The target is a TfoX family protein from Enterobacteriaceae.

Target sequence: MRLSKYSLDAALKEKSTRNTRERLKDLPNMSFHLEAILGEVGIKDVRALRILGAKMCWLRLRQQNSLVTEKILFMLEGAIIGIHEAALPVARRQELAEWADSLTPKQEFPAELE

Starting antibody Fv, numbered sequentially along each chain: VH: QVQLQESGPGLVKPSETLSLTCTVSGFLGPFDEFHWVRQAPGKGLEWLGVILVHGYTLYNTPFTSRLTISVDTSKNQFSLKLSSVTAADTAVYYCARQYRSPLLHWGQGTLVTVSS VL: EIVLTQSPDFQSVTPKEKVTITCRASQSVKNRLHWYQQKPDQSPKLLIKHASTLESGIPSRFSGSGSGTDFTLTINSLEAEDAATYYCQQFARIPKTFGQGTKLEIK

The two are predicted to dock like this:
Amino acid sequence: MRLSKYSLDAALKEKSTRNTRERLKDLPNMSFHLEAILGEVGIKDVRALRILGAKMCWLRLRQQNSLVTEKILFMLEGAIIGIHEAALPVARRQELAEWADSLTPKQEFPAELE
Amino acid sequence: QVQLQESGPGLVKPSETLSLTCTVSGFLGPFDEFHWVRQAPGKGLEWLGVILVHGYTLYNTPFTSRLTISVDTSKNQFSLKLSSVTAADTAVYYCARQYRSPLLHWGQGTLVTVSS
Amino acid sequence: EIVLTQSPDFQSVTPKEKVTITCRASQSVKNRLHWYQQKPDQSPKLLIKHASTLESGIPSRFSGSGSGTDFTLTINSLEAEDAATYYCQQFARIPKTFGQGTKLEIK
């Protein structure tokens, strides 16, 4: 699997004229923690979140921290479309979960260490 | 409804780069994912890779060194480049759109022949 | 990579017969498997999604069953227009993979 980050810079440049007044913290499902970890991977405002979409943002978070859960994916999708993650349509939640599961590498940590 | 149209040269010489473009009639956004799938004559379907509209890509393992998928949102186009082609790369190439669903909507396909 | 093995590779059938095509996955794909029909010089057409859900507009003579590793596509009363190649496709794991295909011909 090959990941590319150069497309974000190009996409943000193309979208530089969009409204930037909205803040991440104003979106549903945003917490101080989620906003902070998004910032660590270069996702600092609503424009970046909307350009990348929930799947790409989630991949960036997961690449940095393998403990990022599917709940974060649902929270990001909800933030983008303006609803609480628990209110996602069942079919969309299912599609997101199936997609995330298809990408997740096997955990190498032995279960007996818990 | 979104329509997909593949375009590019139908004949490519061995060792050169195969280059195809898929033009999307309609709206491109962060929920769009675009796939390339190919089918050698008389053979089955082979998934090549996917790109999200902002350029995030996943490639099938045998192609990671030769395949590049890219998107140009200003032109509503996404492209495939496959380097160092051989006769084994002769196939019908399909572009396909996935939009907020596990389902693919396929283009018509275009035959690319690799021959001297 | 998840390998999908279809059976049979080819079958010549009489109209009105019941036809069964199987797909075996090298590891569990749960219900994350689709069935496609492809006629000559056409792109694949979705028949069955999530192993058993009939796609809108597909005749009710088509059905799918199975989960995990063993899947079946059934055509209960074959029509002449069903002559085609049929593929299973899994989306449980990247890379997405297809079975090798089952070609049905009419006697």
């Amino acid at each position: 699997m090959r990941l590319s980050k150069y497309s974000l810079d190009a996409a943000l440049k193309e979208k530089s004229t969009r409204n930037t007044r909205e803040r991440l913290k104003d979106l549903p499902n945003m917490s101080f923690h989620l906003e902070a970890i998004l910032g660590e991977v270069g996702i600092k405002d609503v424009r970046a979140l909307r350009i990348l979409g929930a799947k790409m943002c989630w991949l960036r978070l997961r690449q940095q921290n393998s403990l990022v859960t599917e709940k974060i994916l649902f929270m990001l999708e909800g933030a983008i479309i303006g609803i609480h993650e628990a209110a996602l349509p069942v079919a969309r939640r299912q599609e997101l979960a199936e997609w995330a599961d298809s990408l997740t590498p096997k955990q190498e940590f032995p279960a007996e260490l818990e | 409804q979104v329509q997909l149209q593949e375009s590019g040269p139908g004949l490519v010489k061995p060792s050169e780069t195969l280059s195809l473009t898929c033009t999307v009639s309609g709206f491109l956004g962060p929920f769009d994912e675009f796939h390339w799938v190919r089918q050698a004559p008389g053979k089955g379907l082979e998934w090549l890779g996917v790109i999200l509209v902002h350029g995030y890509t996943l490639y099938n393992t045998p192609f990671t060194s030769r395949l590049t998928i890219s998107v140009d949102t200003s032109k509503n186009q996404f492209s495939l480049k496959l380097s160092s082609v051989t006769a084994a790369d002769t196939a019908v190439y399909y572009c396909a759109r996935q939009y907020r669903s596990p389902l693919l909507h396929w283009g018509q396909g275009t035959l690319v022949t690799v021959s001297s | 990579e998840i390998v999908l093995t279809q059976s049979p590779d080819f079958q010549s059938v009489t109209p009105k017969e019941k036809v069964t095509i199987t797909c075996r996955a090298s590891q569990s794909v749960k219900n994350r498997l689709h069935w496609y029909q492809q006629k000559p010089d056409q792109s694949p057409k979705l028949l069955i999604k999530h192993a058993s859900t009939l796609e809108s507009g597909i005749p009710s003579r088509f059905s799918g069953s199975g989960s995990g590793t063993d899947f079946t596509l059934t055509i209960n009363s074959l029509e002449a227009e069903d002559a085609a190649t049929y593929y299973c496709q899994q989306f449980a794991r990247i890379p997405k993979t297809f079975g090798q295909g089952t070609k049905l011909e009419i006697k």

All structures here are predicted, and the binding outcomes are computed from them rather than measured.

## VH Tyr59 and VL His50

Q: VH Tyr59 lies against target Arg2, and VL His50 hydrogen-bonds to target Glu98. What does VH Y59E/VL H50S do?

A: Predicted binding is weaker than for the starting design, which remains the current lead. No reliable complex emerges. Serine may be too short to reach Glu98, but the two substitutions cannot be separated here.

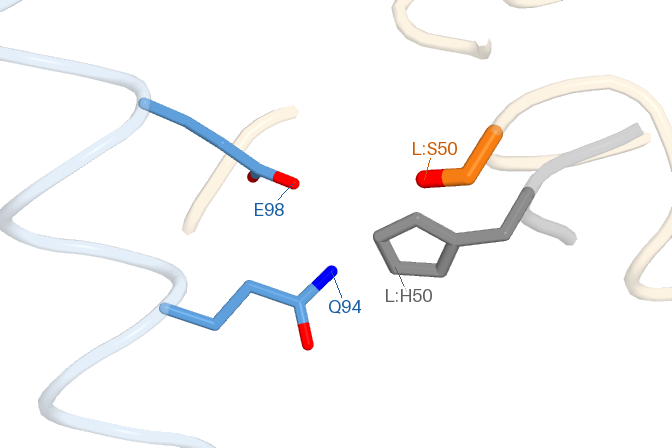
VL H50S near target Gln94 and Glu98, with the old side chain gray, the new one orange and target residues blue. These views use one predicted model apiece and draw its polar contacts as dashes; the text goes by what most predictions agree on, which may be fewer bonds.

## VH Pro30 and VL His50

Q: VH Pro30 only grazes the target from Arg50 to Gly53, while VL His50 bonds to target Glu98. How does VH P30R/VL H50A fare?

A: It is predicted to bind far worse, and its placement is uncertain. Alanine cannot keep the hydrogen bond, and a long, charged arginine in place of rigid proline may also disturb CDR-H1.

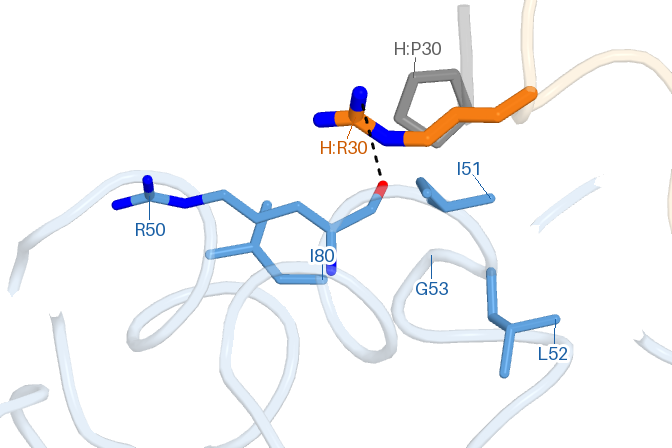
VH P30R beside target Arg50, Ile51, Leu52 and Gly53.

## VH His54 and Tyr56

Q: In CDR-H2, His54 contacts target Ile51 and Leu52, and Tyr56 covers target Leu3, Met56 and Leu59. What comes of VH H54V/Y56I?

A: The variant underperforms in silico, with no dependable pose to inspect. Both new side chains are hydrophobic, like the patch, so hydrophobicity alone seems insufficient. Isoleucine may lack the reach of the tyrosine ring.

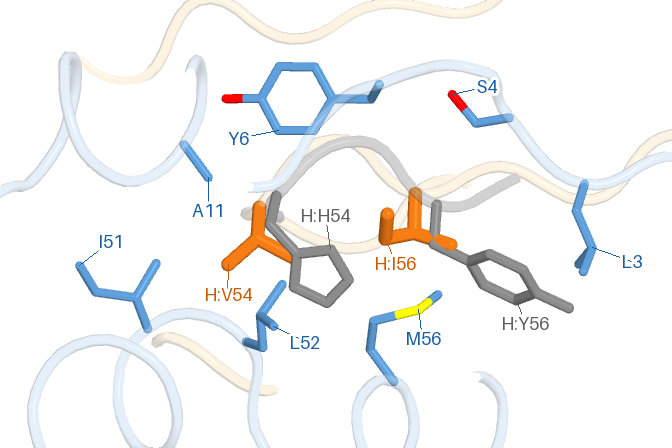
VH H54V/Y56I with target Leu3, Ile51, Leu52 and Met56.

## VH Tyr59

Q: Does VH Y59D, which replaces the ring resting on target Arg2, make a difference?

A: Predicted binding is essentially unchanged, and the starting design stays. Asp59 makes little contact with Arg2, and VH His54 comes away from target Leu52. The ring appears dispensable, which points toward VL H50S as the likelier cost in the first variant.

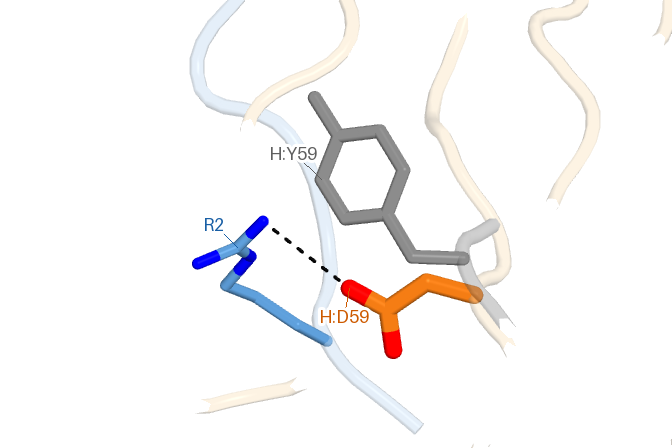
VH Y59D beside target Arg2.

## VH Leu58

Q: VH Leu58, in CDR-H2, touches target Met1. What happens with L58F?

A: Predicted binding is stronger, and this becomes the current lead. The binder shifts, bringing Phe58 against target Leu103 and Phe109, while VH Thr73 loses its hydrogen bond to target Glu14. The larger ring probably buries more hydrophobic surface.

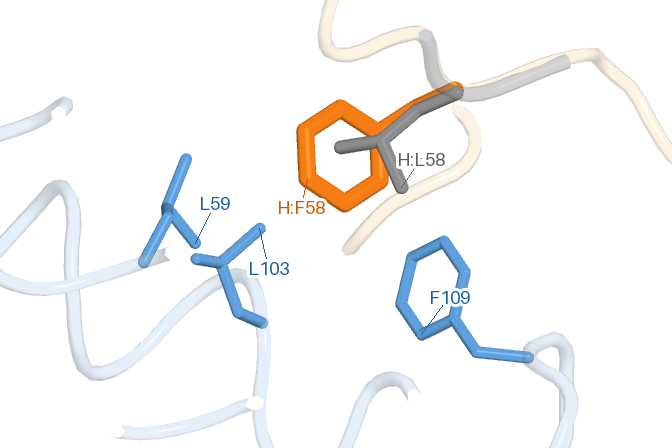
VH L58F with target Leu59, Leu103 and Phe109, the old binder laid onto the new pose.

## VH Leu52 and Thr57

Q: VH Leu52 now only brushes target Leu59 and Trp99, and VH Thr57 has no consistent partner. What does L52Y/T57A bring?

A: It brings a predicted gain, and both substitutions are kept. In another shifted pose, Tyr52 packs against target Met56 and hydrogen-bonds to Trp99, while the Ala57 backbone bonds to target Ser4. VH His54 trades target Leu52 and Met56 for Tyr6 and Ile51, and VH Phe58 picks up target Met1. Tyrosine plausibly fills a gap, and alanine may let the backbones approach, though neither is tested alone.

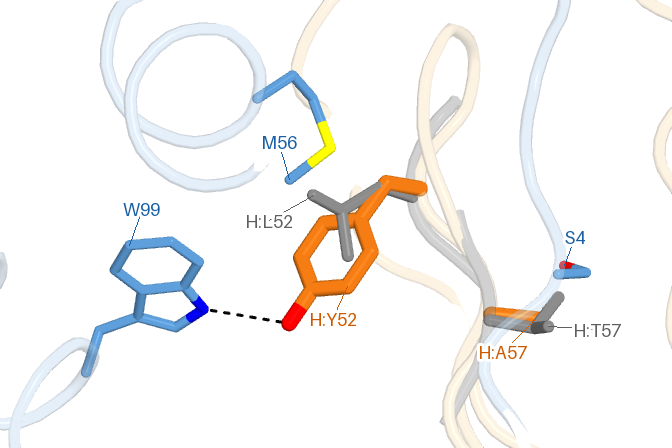
VH L52Y/T57A with target Ser4, Met56 and Trp99, the old binder laid onto the new pose.

## VH Phe58 and Arg100

Q: VH Phe58 sits among target Met1, Leu3, Leu59 and Leu103, and Arg100 of CDR-H3 forms a salt bridge with target Glu95. How does VH F58T/R100H compare?

A: Predicted binding is reduced. The pose moves, Thr58 finds no lasting contact, and His100 offers Glu95 a hydrogen bond in place of the salt bridge. Packing on target Met1, Arg2 and Tyr6 is also lost elsewhere. Threonine is probably too small and polar for the hydrophobic cluster, though both substitutions may contribute.

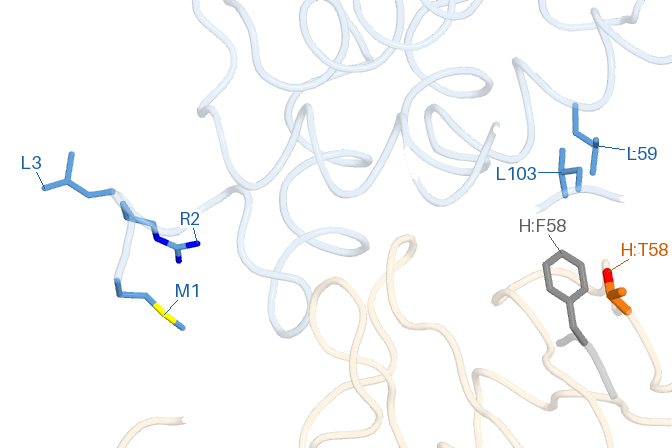
VH F58T with target Met1, Leu3, Leu59 and Leu103.

## VH Tyr52 and Gly55

Q: VH Tyr52 engages target Met56 and Trp99, whereas VH Gly55 skims target Lys5, Tyr6 and Met56. What follows from Y52A/G55I?

A: A large predicted loss follows, without a trustworthy model of the complex. Alanine removes both ring and hydroxyl, and isoleucine may crowd the loop or strain a backbone shape that glycine allows.

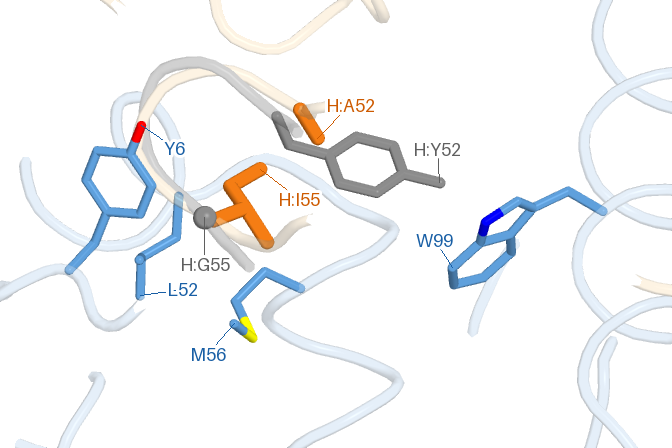
VH Y52A/G55I with target Tyr6, Leu52, Met56 and Trp99.

## VL Ala92

Q: VL Ala92, in CDR-L3, makes only light contact with target Asp101 and Ser102. What is the effect of A92P?

A: Predicted binding is much weaker, and the binder cannot be placed with confidence. Proline restricts the backbone and removes its amide hydrogen. That could distort the loop that holds VL Phe91 and Ile94 against the target.

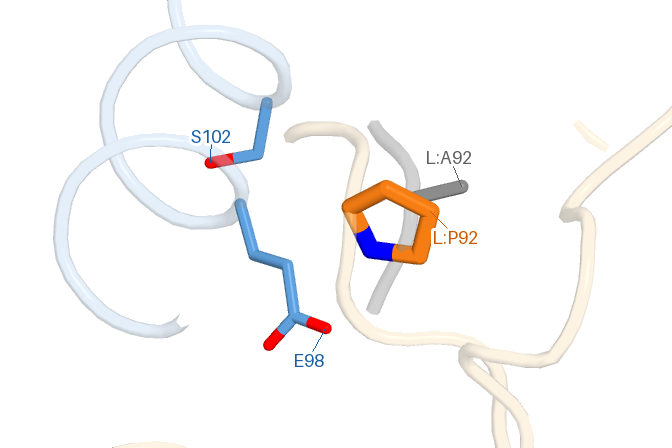
VL A92P near target Glu98 and Ser102, the variant laid onto the earlier design's pose.

## VH Tyr56 and VL His50

Q: VH Tyr56 spans target Ser4, Lys5, Met56, Leu59 and Arg60 and hydrogen-bonds to Gln63. VL His50 still bonds to target Glu98. How does VH Y56L/VL H50A do?

A: It underperforms badly in silico and yields no reliable pose. Neither new side chain can hydrogen-bond, and leucine has less surface to offer than tyrosine. Either loss could account for the result.

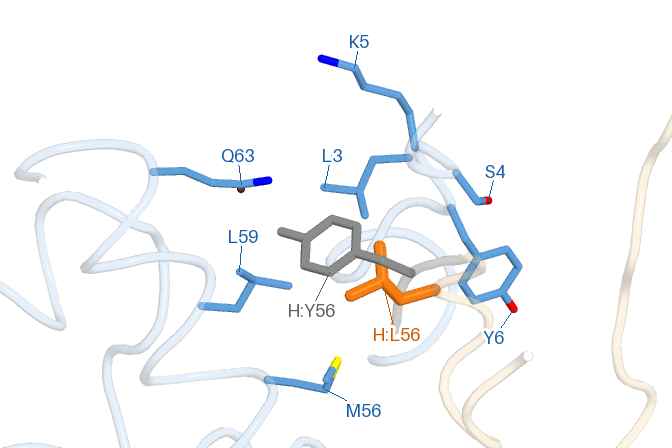
VH Y56L with target Ser4, Lys5, Met56, Leu59 and Gln63.

## VH His54

Q: VH His54 hydrogen-bonds to target Tyr6 and packs against Tyr6 and Ile51. What does H54Y change?

A: Predicted binding stays about level, so the current lead is retained. Tyr54 keeps that packing and reaches target Lys15, hydrogen-bonding there instead. The exchange may simply balance out.

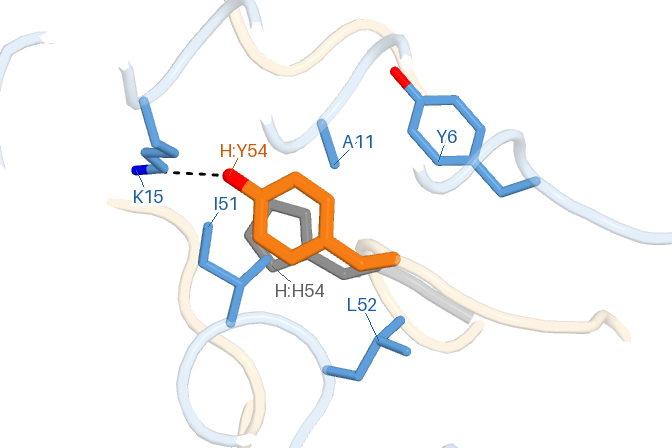
VH H54Y with target Tyr6, Lys15 and Ile51.

## VH Phe31 and His54

Q: VH Phe31, in CDR-H1, rests on target Gly53, and VH His54 engages target Tyr6 and Ile51. Where does F31D/H54V land?

A: It outperforms the current lead in silico and replaces it. Asp31 forms a salt bridge with target Arg92, and Val54 nestles among target Tyr6, Ile51, Leu52 and Met56. VH Pro30 takes up the Gly53 contact, while VH Arg100 moves from target Glu95 to Arg92. Charge pairing and compact hydrophobic packing may both help. Since valine is accommodated here, Y56I looks the likelier problem in H54V/Y56I, although the background has changed.

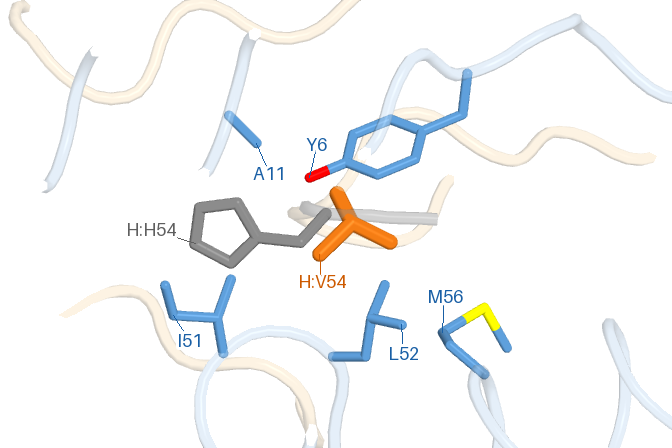
VH H54V with target Tyr6, Ile51, Leu52 and Met56.

## VH Val54 and VL Arg32

Q: VH Val54 occupies that hydrophobic patch, and Arg32 of CDR-L1 lies along target Glu98 and salt-bridges to Asp101. What about VH V54Y/VL R32E?

A: This variant is predicted to bind far worse. Glu32 loses the salt bridge and puts a negative charge beside Glu98. Tyr54 touches target Ala11, Lys15 and Ile51, while VH Tyr56 leaves target Arg60 and VH Ala57 loses its backbone pairing with target Ser4. Tyrosine matched histidine at VH 54 earlier, so the charge reversal is the stronger suspect, but losing valine may cost something too.

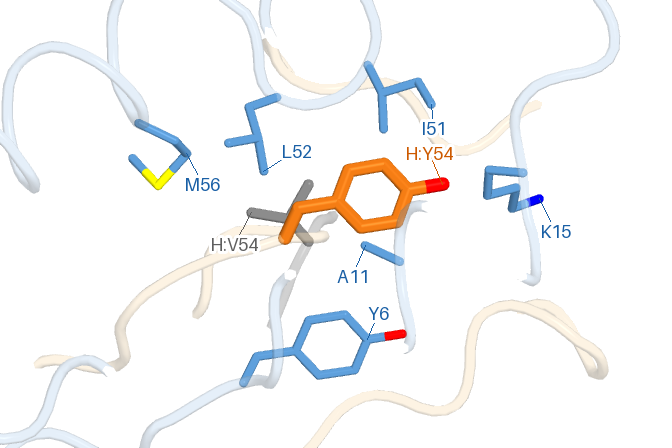
VH V54Y with target Tyr6, Ala11, Lys15 and Ile51.

## VH Tyr52 and Arg100

Q: VH Tyr52 touches target Met56 and hydrogen-bonds to Trp99, and VH Arg100 leans on target Arg92. What results from Y52F/R100S?

A: Predicted binding is sharply reduced. Phe52 contacts target Lys55, Met56 and Trp99 but lacks the hydroxyl, and VH Glu33 bonds to Trp99 instead. Ser100 hardly reaches target Glu95. The missing hydroxyl and the shorter CDR-H3 side chain may share the cost.

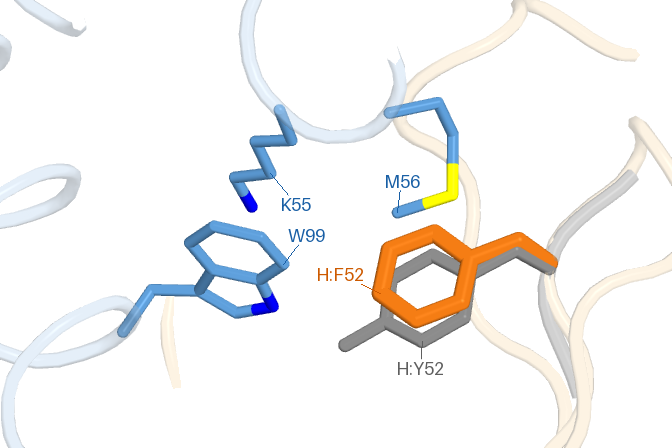
VH Y52F with target Lys55, Met56 and Trp99.

## VH Arg100

Q: VH Arg100 packs against target Arg92, placing positive charges close together. What does R100G do on its own?

A: It gives a predicted loss, and arginine stays. Gly100 has only a glancing contact with target Glu95. Arginine's packing may outweigh the repulsion, or glycine may loosen the loop.

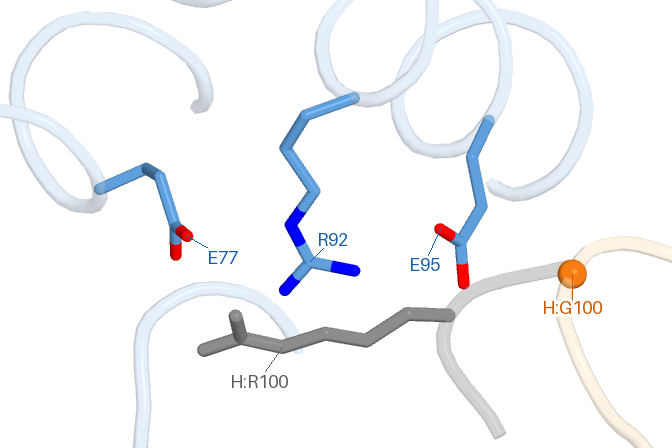
VH R100G with target Glu77, Arg92 and Glu95.

## What the predictions favor

The best design carries VH F31D/L52Y/H54V/T57A/L58F with VL unchanged. It is predicted to bind far better than the start, and its interface is modelled with confidence.

Final sequence: VH: QVQLQESGPGLVKPSETLSLTCTVSGFLGPDDEFHWVRQAPGKGLEWLGVIYVVGYAFYNTPFTSRLTISVDTSKNQFSLKLSSVTAADTAVYYCARQYRSPLLHWGQGTLVTVSS VL: EIVLTQSPDFQSVTPKEKVTITCRASQSVKNRLHWYQQKPDQSPKLLIKHASTLESGIPSRFSGSGSGTDFTLTINSLEAEDAATYYCQQFARIPKTFGQGTKLEIK

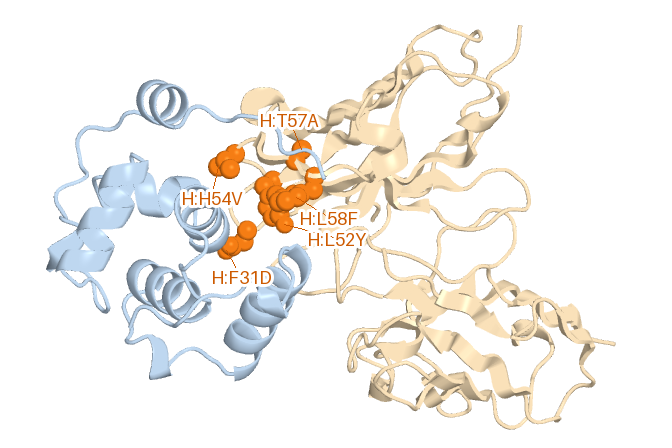
The whole final complex, with the target pale blue, the binder pale orange and side chains that differ from the start as orange spheres.

The predictions favor an interface centered on CDR-H2. The clearest preference is for phenylalanine at VH 58, among target Met1, Leu3, Leu59 and Leu103. Paired substitutions also support hydrogen-bonding tyrosines at VH 52 and 56, compact valine at 54, and small residues at 55 and 57, whose backbones bond to target Ser4.

Around this core, the favored design pairs VH Asp31 and Glu33 with target Arg92 and Lys55, and VL Arg32 and His50 with target Asp101 and Glu98. It also keeps the long VH Arg100 despite its like-charged neighbor.

The predictions argue against proline at VL 92 and glycine at VH 100. With less certainty, because these changes came in pairs, they also disfavor removing the rings at VH 52, 56 or 58, adding bulk at VH 30 or 55, shortening VL His50, and placing an acidic residue at VL 32.